The starting design is a 63-residue minibinder that lays its first strand, and the helix behind it, against the Streptomyces hydrogenase expression protein HypA.

Target sequence: MSPPPPVTTSPSAEDDAKDKDKGKEKGKPKPKDTTGTQSGGGVTVTVTATAPGNTTTVTAKPPQDTAATAVKRLAASDPSGRHICYRAYVSGRGWQKPVCDGTMAGTTGQNRPIKALNIAVHGVDGSAGNAFRHSAKPVDGRGEWQPSWTAVTGNGKNYTIGSPKKDAPNMLGFALNVGSGEICNTIRLRQRDWGGRVCSKPRPDFVFGGTLENDVWLEAVKLTV

Starting binder: MKKRKVPGLVGKLERDEENNRLTFIAKGDGDEEVTVTITFPRSTSLEKMFTAVHVAAKELLEQ

A model of the two together, with the target as the first chain:
């Protein structure tokens, strides 16, 4: 077995990949991999070889569970349906496991802001968005949008709004879109009850949830498409 | 009058790219819905457009 090129070319997976909870960005020894996109029970195996004449066997890691992996599971069992999966990066806890289709992400009543949302969709022609976040220099007591809106990210792929880091600004709100169908949200802000549910038509329209107030952060969210 | 904490807003944003116009149809606690439409100069960033319609909606809900 010859050593594969080490490599790092990560395919699309940008996958989740880096949902970046950030803390893990270090050069890892292993390159990227291969392969086995799961579908029907395949197994991804990564083999790393470092020098000629060495043989190394590496047991495959389980895939990281992200919004994209969750939405692909739903799409496999309901390919004609519309789905949205998402996970919150929660202050003091890091990334939660993904949830889907109206299930709560975040926490309630625990004084834990959401700092990022990792999102993936199916059956709605992709999704994009931005986070409204706490500002260190608020104007009239308001937070601020992130500097850039995400590009439209296709079905089955991860994107993230906010910053999944311990010291990142708290999210106060968000705007999201889809390309077909609709997108709906309900949110909960700290020390408040759940708000009403609102839906938006596809791009160029958006749904918004949250607040502009710099001191009132988002603690939980429910999304559907 | 007594100043109240504005509830979280949820809403839909209808964008008319041809006329650079944004409409925010917003609900606070589910009681009342307000609609704000503003036409902006073409140089206005989307984030400024969003902020403007949200500020106006907050004022109409009588914070």
């Amino acid at each position: 077995m010859s050593p594969p090129p080490p490599v790092t070319t990560s395919p699309s997976a940008e996958d989740d990949a880096k949902d970046k909870d950030k803390g893990k960005e270090k050069g890892k020894p292993k390159p990227k991999d291969t392969t086995g996109t799961q579908s029907g029970g395949g197994v991804t195996v990564t083999v790393t070889a470092t020098a000629p004449g060495n043989t190394t066997t590496v047991t495959a890691k389980p895939p990281q569970d992200t919004a994209a992996t969750a939405v692909k599971r739903l799409a496999a069992s309901d390919p004609s349906g519309r789905h949205i999966c998402y996970r919150a990066y929660v202050s003091g806890r890091g990334w939660q496991k993904p949830v889907c289709d109206g299930t709560m992400a975040g926490t309630t009543g625990q004084n834990r802001p959401i700092k990022a949302l990792n999102i993936a969709v199916h059956g709605v022609d992709g999704s994009a968005g931005n986070a409204f976040r706490h500002s260190a220099k608020p104007v009239d007591g308001r937070g601020e949008w992130q500097p850039s809106w995400t590009a439209v990210t296709g079905n089955g792929k991860n994107y993230t709004i906010g910053s999944p880091k311990k010291d990142a600004p708290n999210m106060l709100g968000f705007a999201l879109n889809v390309g077909s169908g609709e997108i709906c949200n309900t949110i909960r802000l700290r020390q408040r009850d759940w708000g009403g549910r609102v839906c938006s038509k596809p791009r160029p329209d958006f749904v918004f949830g949250g607040t502009l107030e710099n001191d009132v952060w988002l603690e939980a969210v429910k999304l559907t498409v | 009058m007594k100043k109240r904490k504005v509830p979280g807003l949820v809403g839909k944003l209808e964008r008319d790219e041809e006329n650079n116009r944004l409409t925010f149809i917003a609900k606070g606690d589910g009681d009342e819905e307000v609609t704000v439409t503003i036409t902006f100069p073409r140089s206005t960033s989307l984030e400024k457009m969003f902020t403007a319609v949200h500020v106006a909606a907050k004022e109409l809900l009588e914070q």

Binder Gly11 and Leu13 form backbone hydrogen bonds with target Phe208 and Phe206, pairing strand with strand. The binder's helix rests on a largely aromatic patch that includes target Trp145 and Trp149. All structures and outcomes here are computed predictions, not measurements. Each step mutates the reference, the best design so far. Mutations are always in the binder, and residues numbered above 63 are always the target's.

Step 1 is Asp29Glu/Glu47Tyr. Asp29, in a loop, has no stable contact, while helix residue Glu47 lies against Trp145. Following these mutations, the binder is predicted to bind far more weakly. Glu29 forms a salt bridge with Arg192 and Tyr47 stays on Trp145, but binder Glu17, Leu46 and Phe50 each lose packing. Those losses may outweigh the new charge pair.

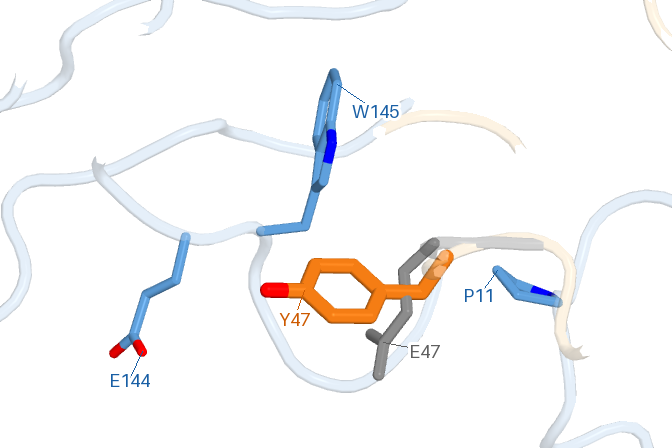
Glu47Tyr near target Glu144 and Trp145, with the old side chain gray, the new one orange and target residues blue. Here and below, any dashes link polar atoms that lie close in one sampled model; some don't hold up in repeat predictions, and the text doesn't count them.

Step 2 is Val10Ala/Lys12Glu/Glu17Phe. The original residues, in and around the first strand, touch Val198, Ser200 and Pro204, respectively. What this does, basically, is reduce predicted binding sharply. No reliable pose emerges, so contacts cannot tell us why.

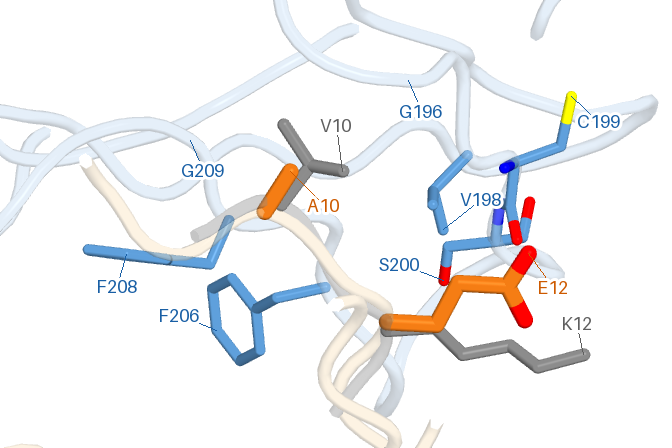
Lys12Glu and Val10Ala laid onto the earlier pose, near target Val198, Ser200 and Phe208.

Step 3 is Leu13Phe/Thr51Leu. Leu13 packs against its strand partner Phe206, and Thr51, on the helix, meets Arg142. The variant's modelled grip on the target loosens. Phe13 keeps the backbone bond and reaches Phe208 too, and Leu51 remains on Arg142. However, binder Leu46 leaves Phe206 and Phe50 leaves Ala175, suggesting a less well seated helix.

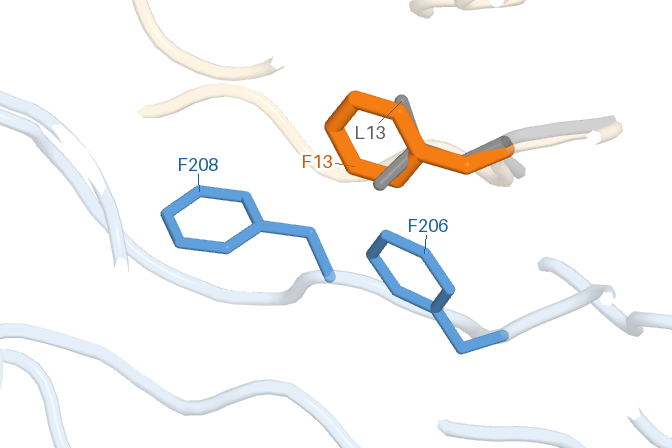
Leu13Phe with target Phe206 and Phe208.

Step 4 is Glu14Asn/Leu46Tyr/Thr51Glu. Strand residue Glu14 sits against the like-charged Asp205, helix residue Leu46 touches Trp149 and Phe206, and Thr51 touches Arg142. The predicted annotation is strongly affinity-reducing. The charge changes look sensible on paper, but the pose is too uncertain to identify a cause.

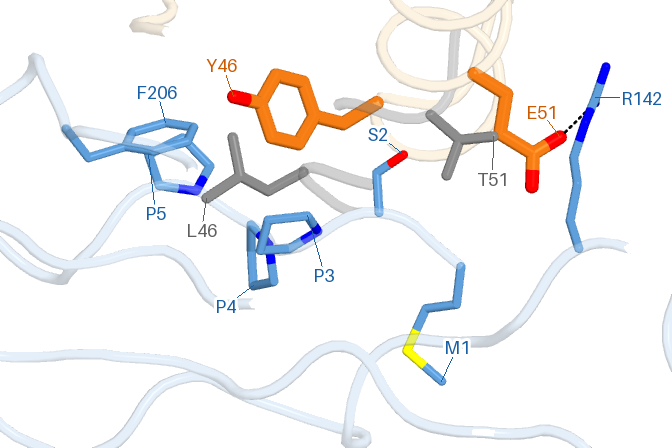
Leu46Tyr and Thr51Glu with target residues including Arg142 and Phe206.

Step 5 is Val10Ser/Leu13Phe. Val10, just before the strand, rests on Val198, and Leu13 on Phe206. If the binder is edited this way, it is expected to bind more strongly, and both mutations enter the reference. Ser10 hydrogen-bonds to the Gly210 backbone, while Phe13 spans Phe206 and Phe208. Binder Phe50 trades Trp149 and Ala175 for Phe208 and Leu212. A polar anchor beside broader aromatic packing plausibly secures the strand. Since Phe13 also appears in step 3, either Leu51 is costly there or Ser10 supplies the benefit here.

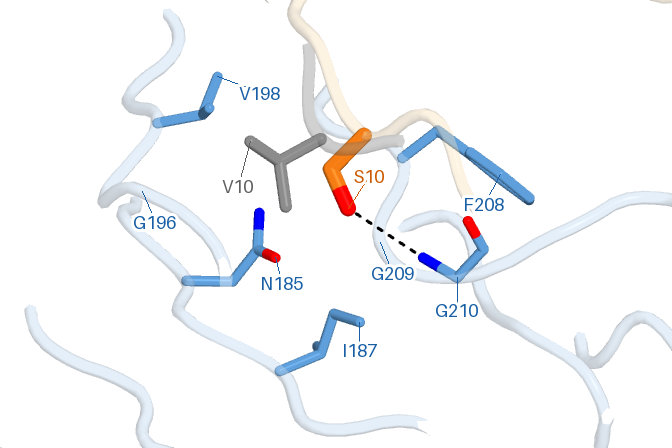
Val10Ser near target Val198, Gly209 and Gly210.

Step 6 is Glu17Asp/Lys58Ser. Loop residue Glu17 touches Pro204, and Lys58, late in the helix, forms a salt bridge with Glu213. Following these mutations, predicted binding is much weaker. Neither shorter side chain holds a contact, and binder Phe50 loses Leu212. Lost reach is a plausible cause, though we cannot say which position matters more.

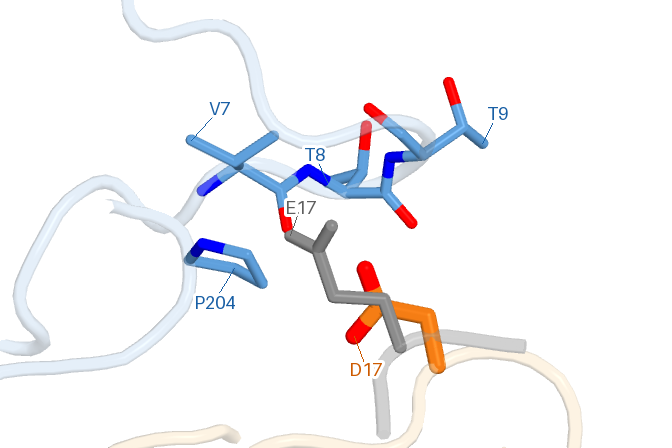
Glu17Asp with target Pro204 and Val7 to Thr9.

Step 7 is Pro7Ala/Glu17Lys/Leu22Phe. Loop residue Pro7 touches Arg192 and makes a backbone hydrogen bond to Thr211. Glu17 rests on Pro204, and Leu22, in the second strand, grazes Phe206. The net effect is to reduce predicted binding. Ala7 preserves proline's contacts and Phe22 settles onto Phe206, but Lys17 has no lasting partner. Losing Pro204, or proline's rigidity, may cost more than the added packing returns.

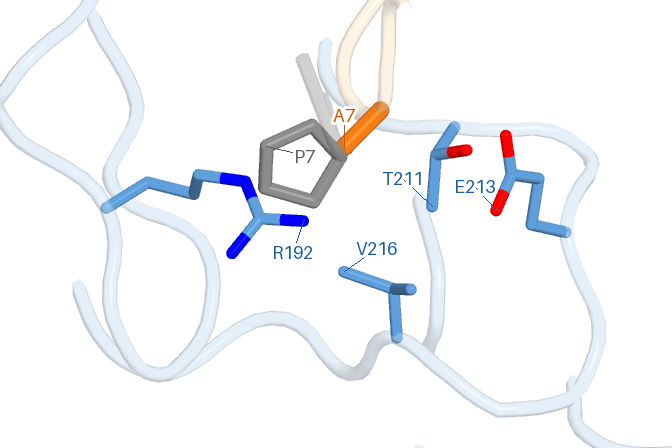
Pro7Ala near target Arg192, Thr211, Glu213 and Val216.

Step 8 is Pro7Tyr/Phe50Met. Pro7 contacts Arg192 and Thr211, while Phe50, on the helix, lies among Trp145, Phe206, Phe208 and Leu212. The computed grip tightens, and this variant becomes the reference. Tyr7 retains the old contacts and extends to Val216. Met50 touches Trp145, Trp149 and Phe206. Binder Lys5 also gains a salt bridge with Glu213, and Leu9 reaches Leu212. Tyrosine probably covers more surface, and flexible methionine may fit well between rings, but their contributions cannot be separated.

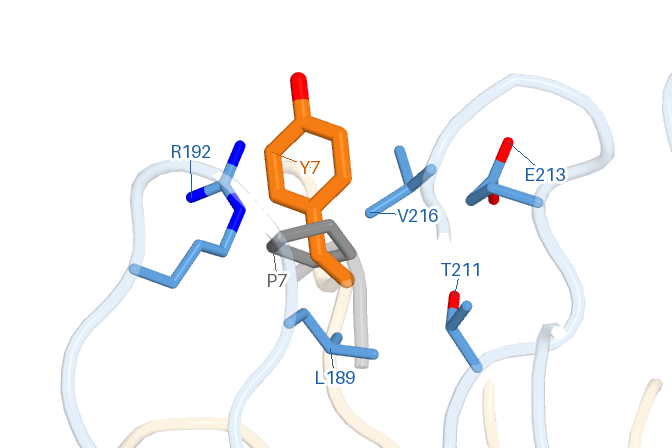
Pro7Tyr near target Arg192, Thr211 and Val216.

Step 9 is Tyr7Gln/Gly11Ile/Val55Trp. Tyr7 contacts Arg192, Thr211 and Val216, Gly11 pairs with the Phe208 backbone, and helix residue Val55 touches Arg142. The predicted annotation is strongly affinity-reducing. The binder adopts a different pose: Gln7 moves to Ile187 and Leu189, Ile11 pairs with Phe206, and Trp55 finds no stable partner. The altered strand register suggests that the original pairing has little room for a branched side chain at position 11.

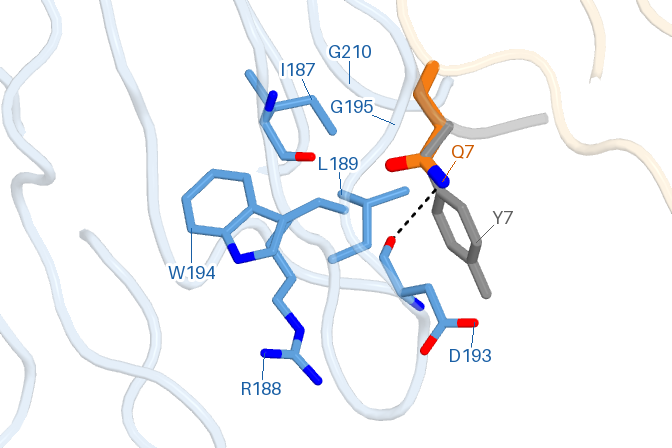
Tyr7Gln near target Ile187, Leu189, Asp193 and Gly210, with the old binder laid onto the new pose.

Step 10 is Arg15Asp/Glu47Ser. Strand residue Arg15 touches Pro204 and makes a backbone hydrogen bond to Asp205. Glu47 lies on Trp145 and, in this reference, hydrogen-bonds to Asn130. So edited, the binder is expected to bind much less strongly. Asp15 keeps the old contacts, Ser47 keeps none, and the pose shifts, undoing the gains at binder positions 5, 7 and 9. Serine is probably too short, and Asp15 may be repelled by Asp205.

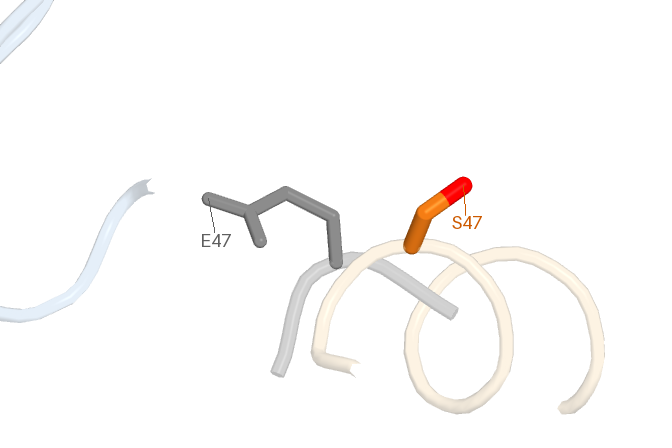
Glu47Ser, with no target residue close enough to draw.

Step 11 is Ser10Ala/Lys12Ile/Leu46Glu. Ser10 bonds to Gly210, Lys12 lies along Cys199 and Ser200, and Leu46 touches Trp149 and Phe206. Following these mutations, modelled binding is far weaker. Ala10 and Ile12 both reach Val198, but the serine's hydrogen bond is gone. Glu46 only brushes the aromatic rings, and binder Met50 loses Trp149. The missing hydroxyl and a charge beside a hydrophobic patch are both plausible costs.

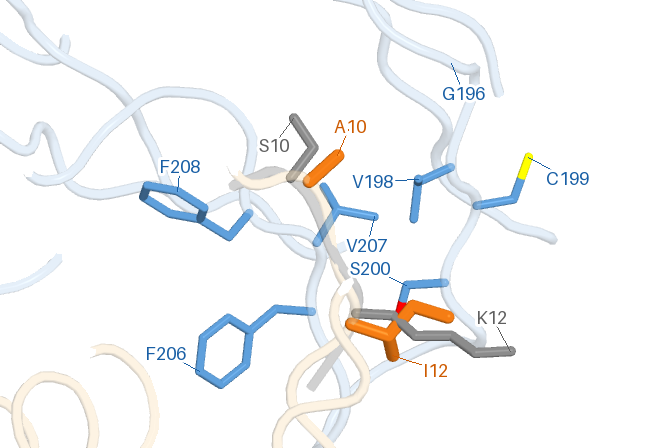
Lys12Ile and Ser10Ala near target Val198, Cys199 and Ser200.

Step 12 is Glu17Ala/Leu46Arg/Glu47Phe. Glu17 touches Pro204, Leu46 meets Trp149 and Phe206, and Glu47 contacts Asn130 and Trp145. What these mutations do is reduce predicted binding. Ala17 and Arg46 make no stable contacts, and binder Met50 again loses Trp149. Phe47 packs against Trp145 and Pro147 but cannot replace the hydrogen bond to Asn130. As in step 11, a charge at position 46 may unsettle the neighboring packing.

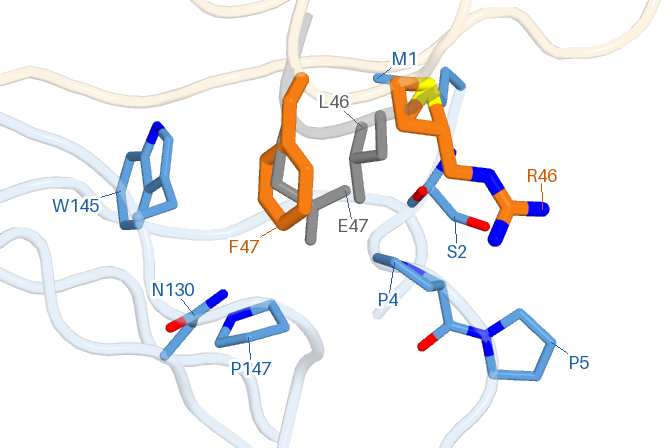
Glu47Phe and Leu46Arg with target residues including Asn130, Trp145 and Pro147.

Step 13 is Lys5Arg/Val55Asp. Loop residue Lys5 pairs with Glu213, and Val55 rests on Arg142. The predicted grip loosens. Arg5 keeps its salt bridge and Asp55 adds one with Arg142, yet binder Leu9 loses Leu212 and Ser10 loses its bond to Gly210. Exposed salt bridges often contribute little, and this one may not repay the disturbance to the loop.

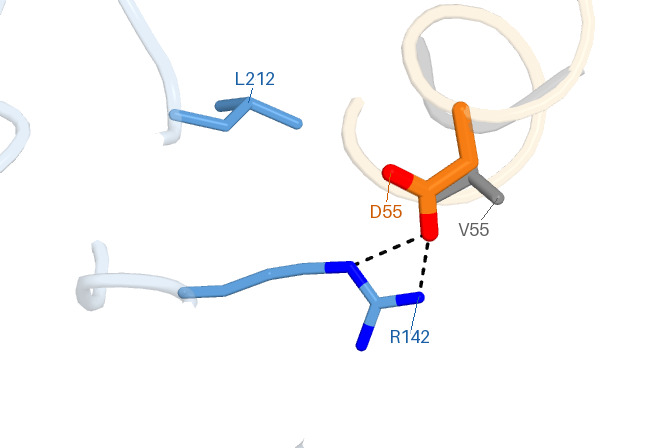
Val55Asp with target Arg142 and Leu212.

Step 14 is Leu46Ala/Glu47Tyr/Lys58Glu. Leu46 touches Trp149 and Phe206, Glu47 contacts Asn130 and Trp145, and Lys58 pairs with Glu213. The predicted annotation is roughly affinity-neutral, so the reference stays. Ala46 loses its packing and Glu58 merely grazes Leu212. Tyr47 keeps both of glutamate's partners and adds a hydrogen bond to the Gln146 backbone, perhaps compensating. Neither Leu46 nor the Lys58 salt bridge seems indispensable, and Tyr47, also present in step 1, is tolerable in this setting.

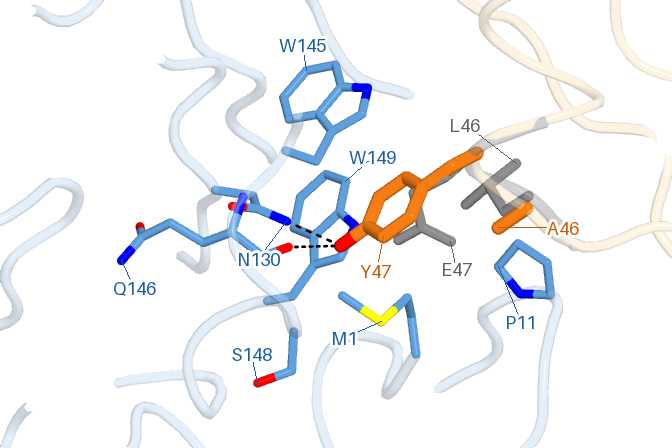
Glu47Tyr and Leu46Ala with target Asn130, Trp145, Gln146 and Trp149.

Step 15 is Gly8Asp/His54Met/Glu59Asp. Loop residue Gly8 skims Leu189 and Gly210. On the helix, His54 touches Phe208 and Leu212, while Glu59 has no stable contact. With these mutations, the binder is expected to bind more strongly, and all three are kept. Asp8 meets Ile187, Met54 adds Trp145 to histidine's partners, and Asp59 remains unengaged. Binder Thr51 gains a hydrogen bond to Trp145. Methionine may fill this hydrophobic patch better than polar histidine, although its effect is not isolated.

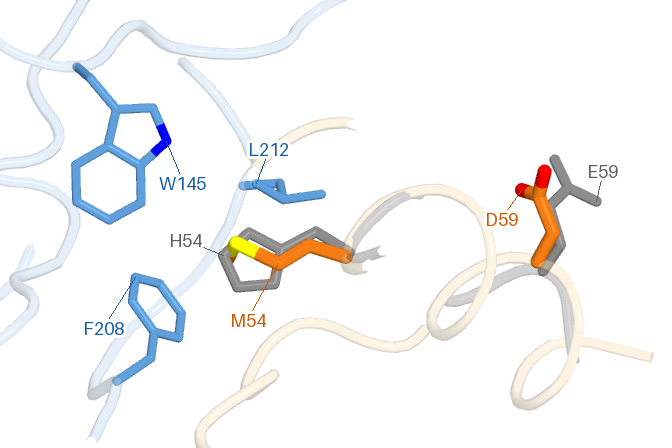
His54Met and Glu59Asp, with target Trp145, Phe208 and Leu212.

This design is the overall best, with a confidently modelled interface and much stronger predicted binding than the start. It carries Pro7Tyr/Gly8Asp/Val10Ser/Leu13Phe/Phe50Met/His54Met/Glu59Asp.

Final binder: MKKRKVYDLSGKFERDEENNRLTFIAKGDGDEEVTVTITFPRSTSLEKMMTAVMVAAKDLLEQ

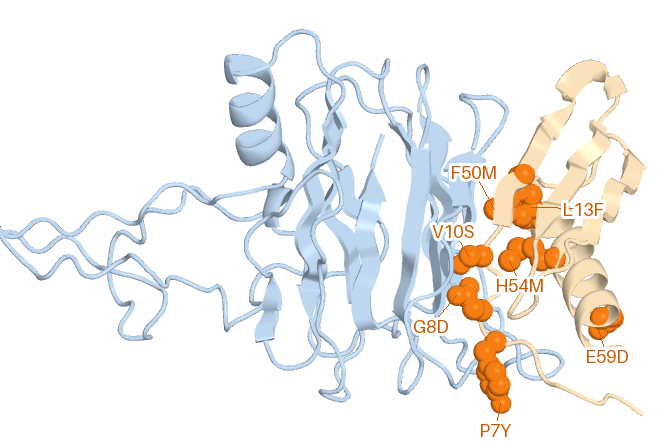
The final complex, with the target pale blue, the binder pale orange and the mutated side chains as orange spheres.

The predictions favor a binder that pairs its backbone with target Phe206, Phe208 and Gly210 and covers the adjoining aromatic patch. In the binder's loop and strand, that means a large aromatic at 7 reaching Arg192 and Val216, a small hydrogen-bonding residue at 10, glycine at 11 and phenylalanine at 13. On the helix, they favor flexible hydrophobic side chains at 50 and 54 against Trp145 and its neighbors, and a long polar side chain at 47 that reaches Asn130. Because mutations always come in groups, each preference is an inference.

The predictions argue against bulk at binder position 11, charge at 46, an acid at 15 and a short side chain at 47. Every variant replacing Glu17 or Thr51 also fares worse. Above all, they discourage adding a salt bridge at the expense of strand pairing or hydrophobic packing.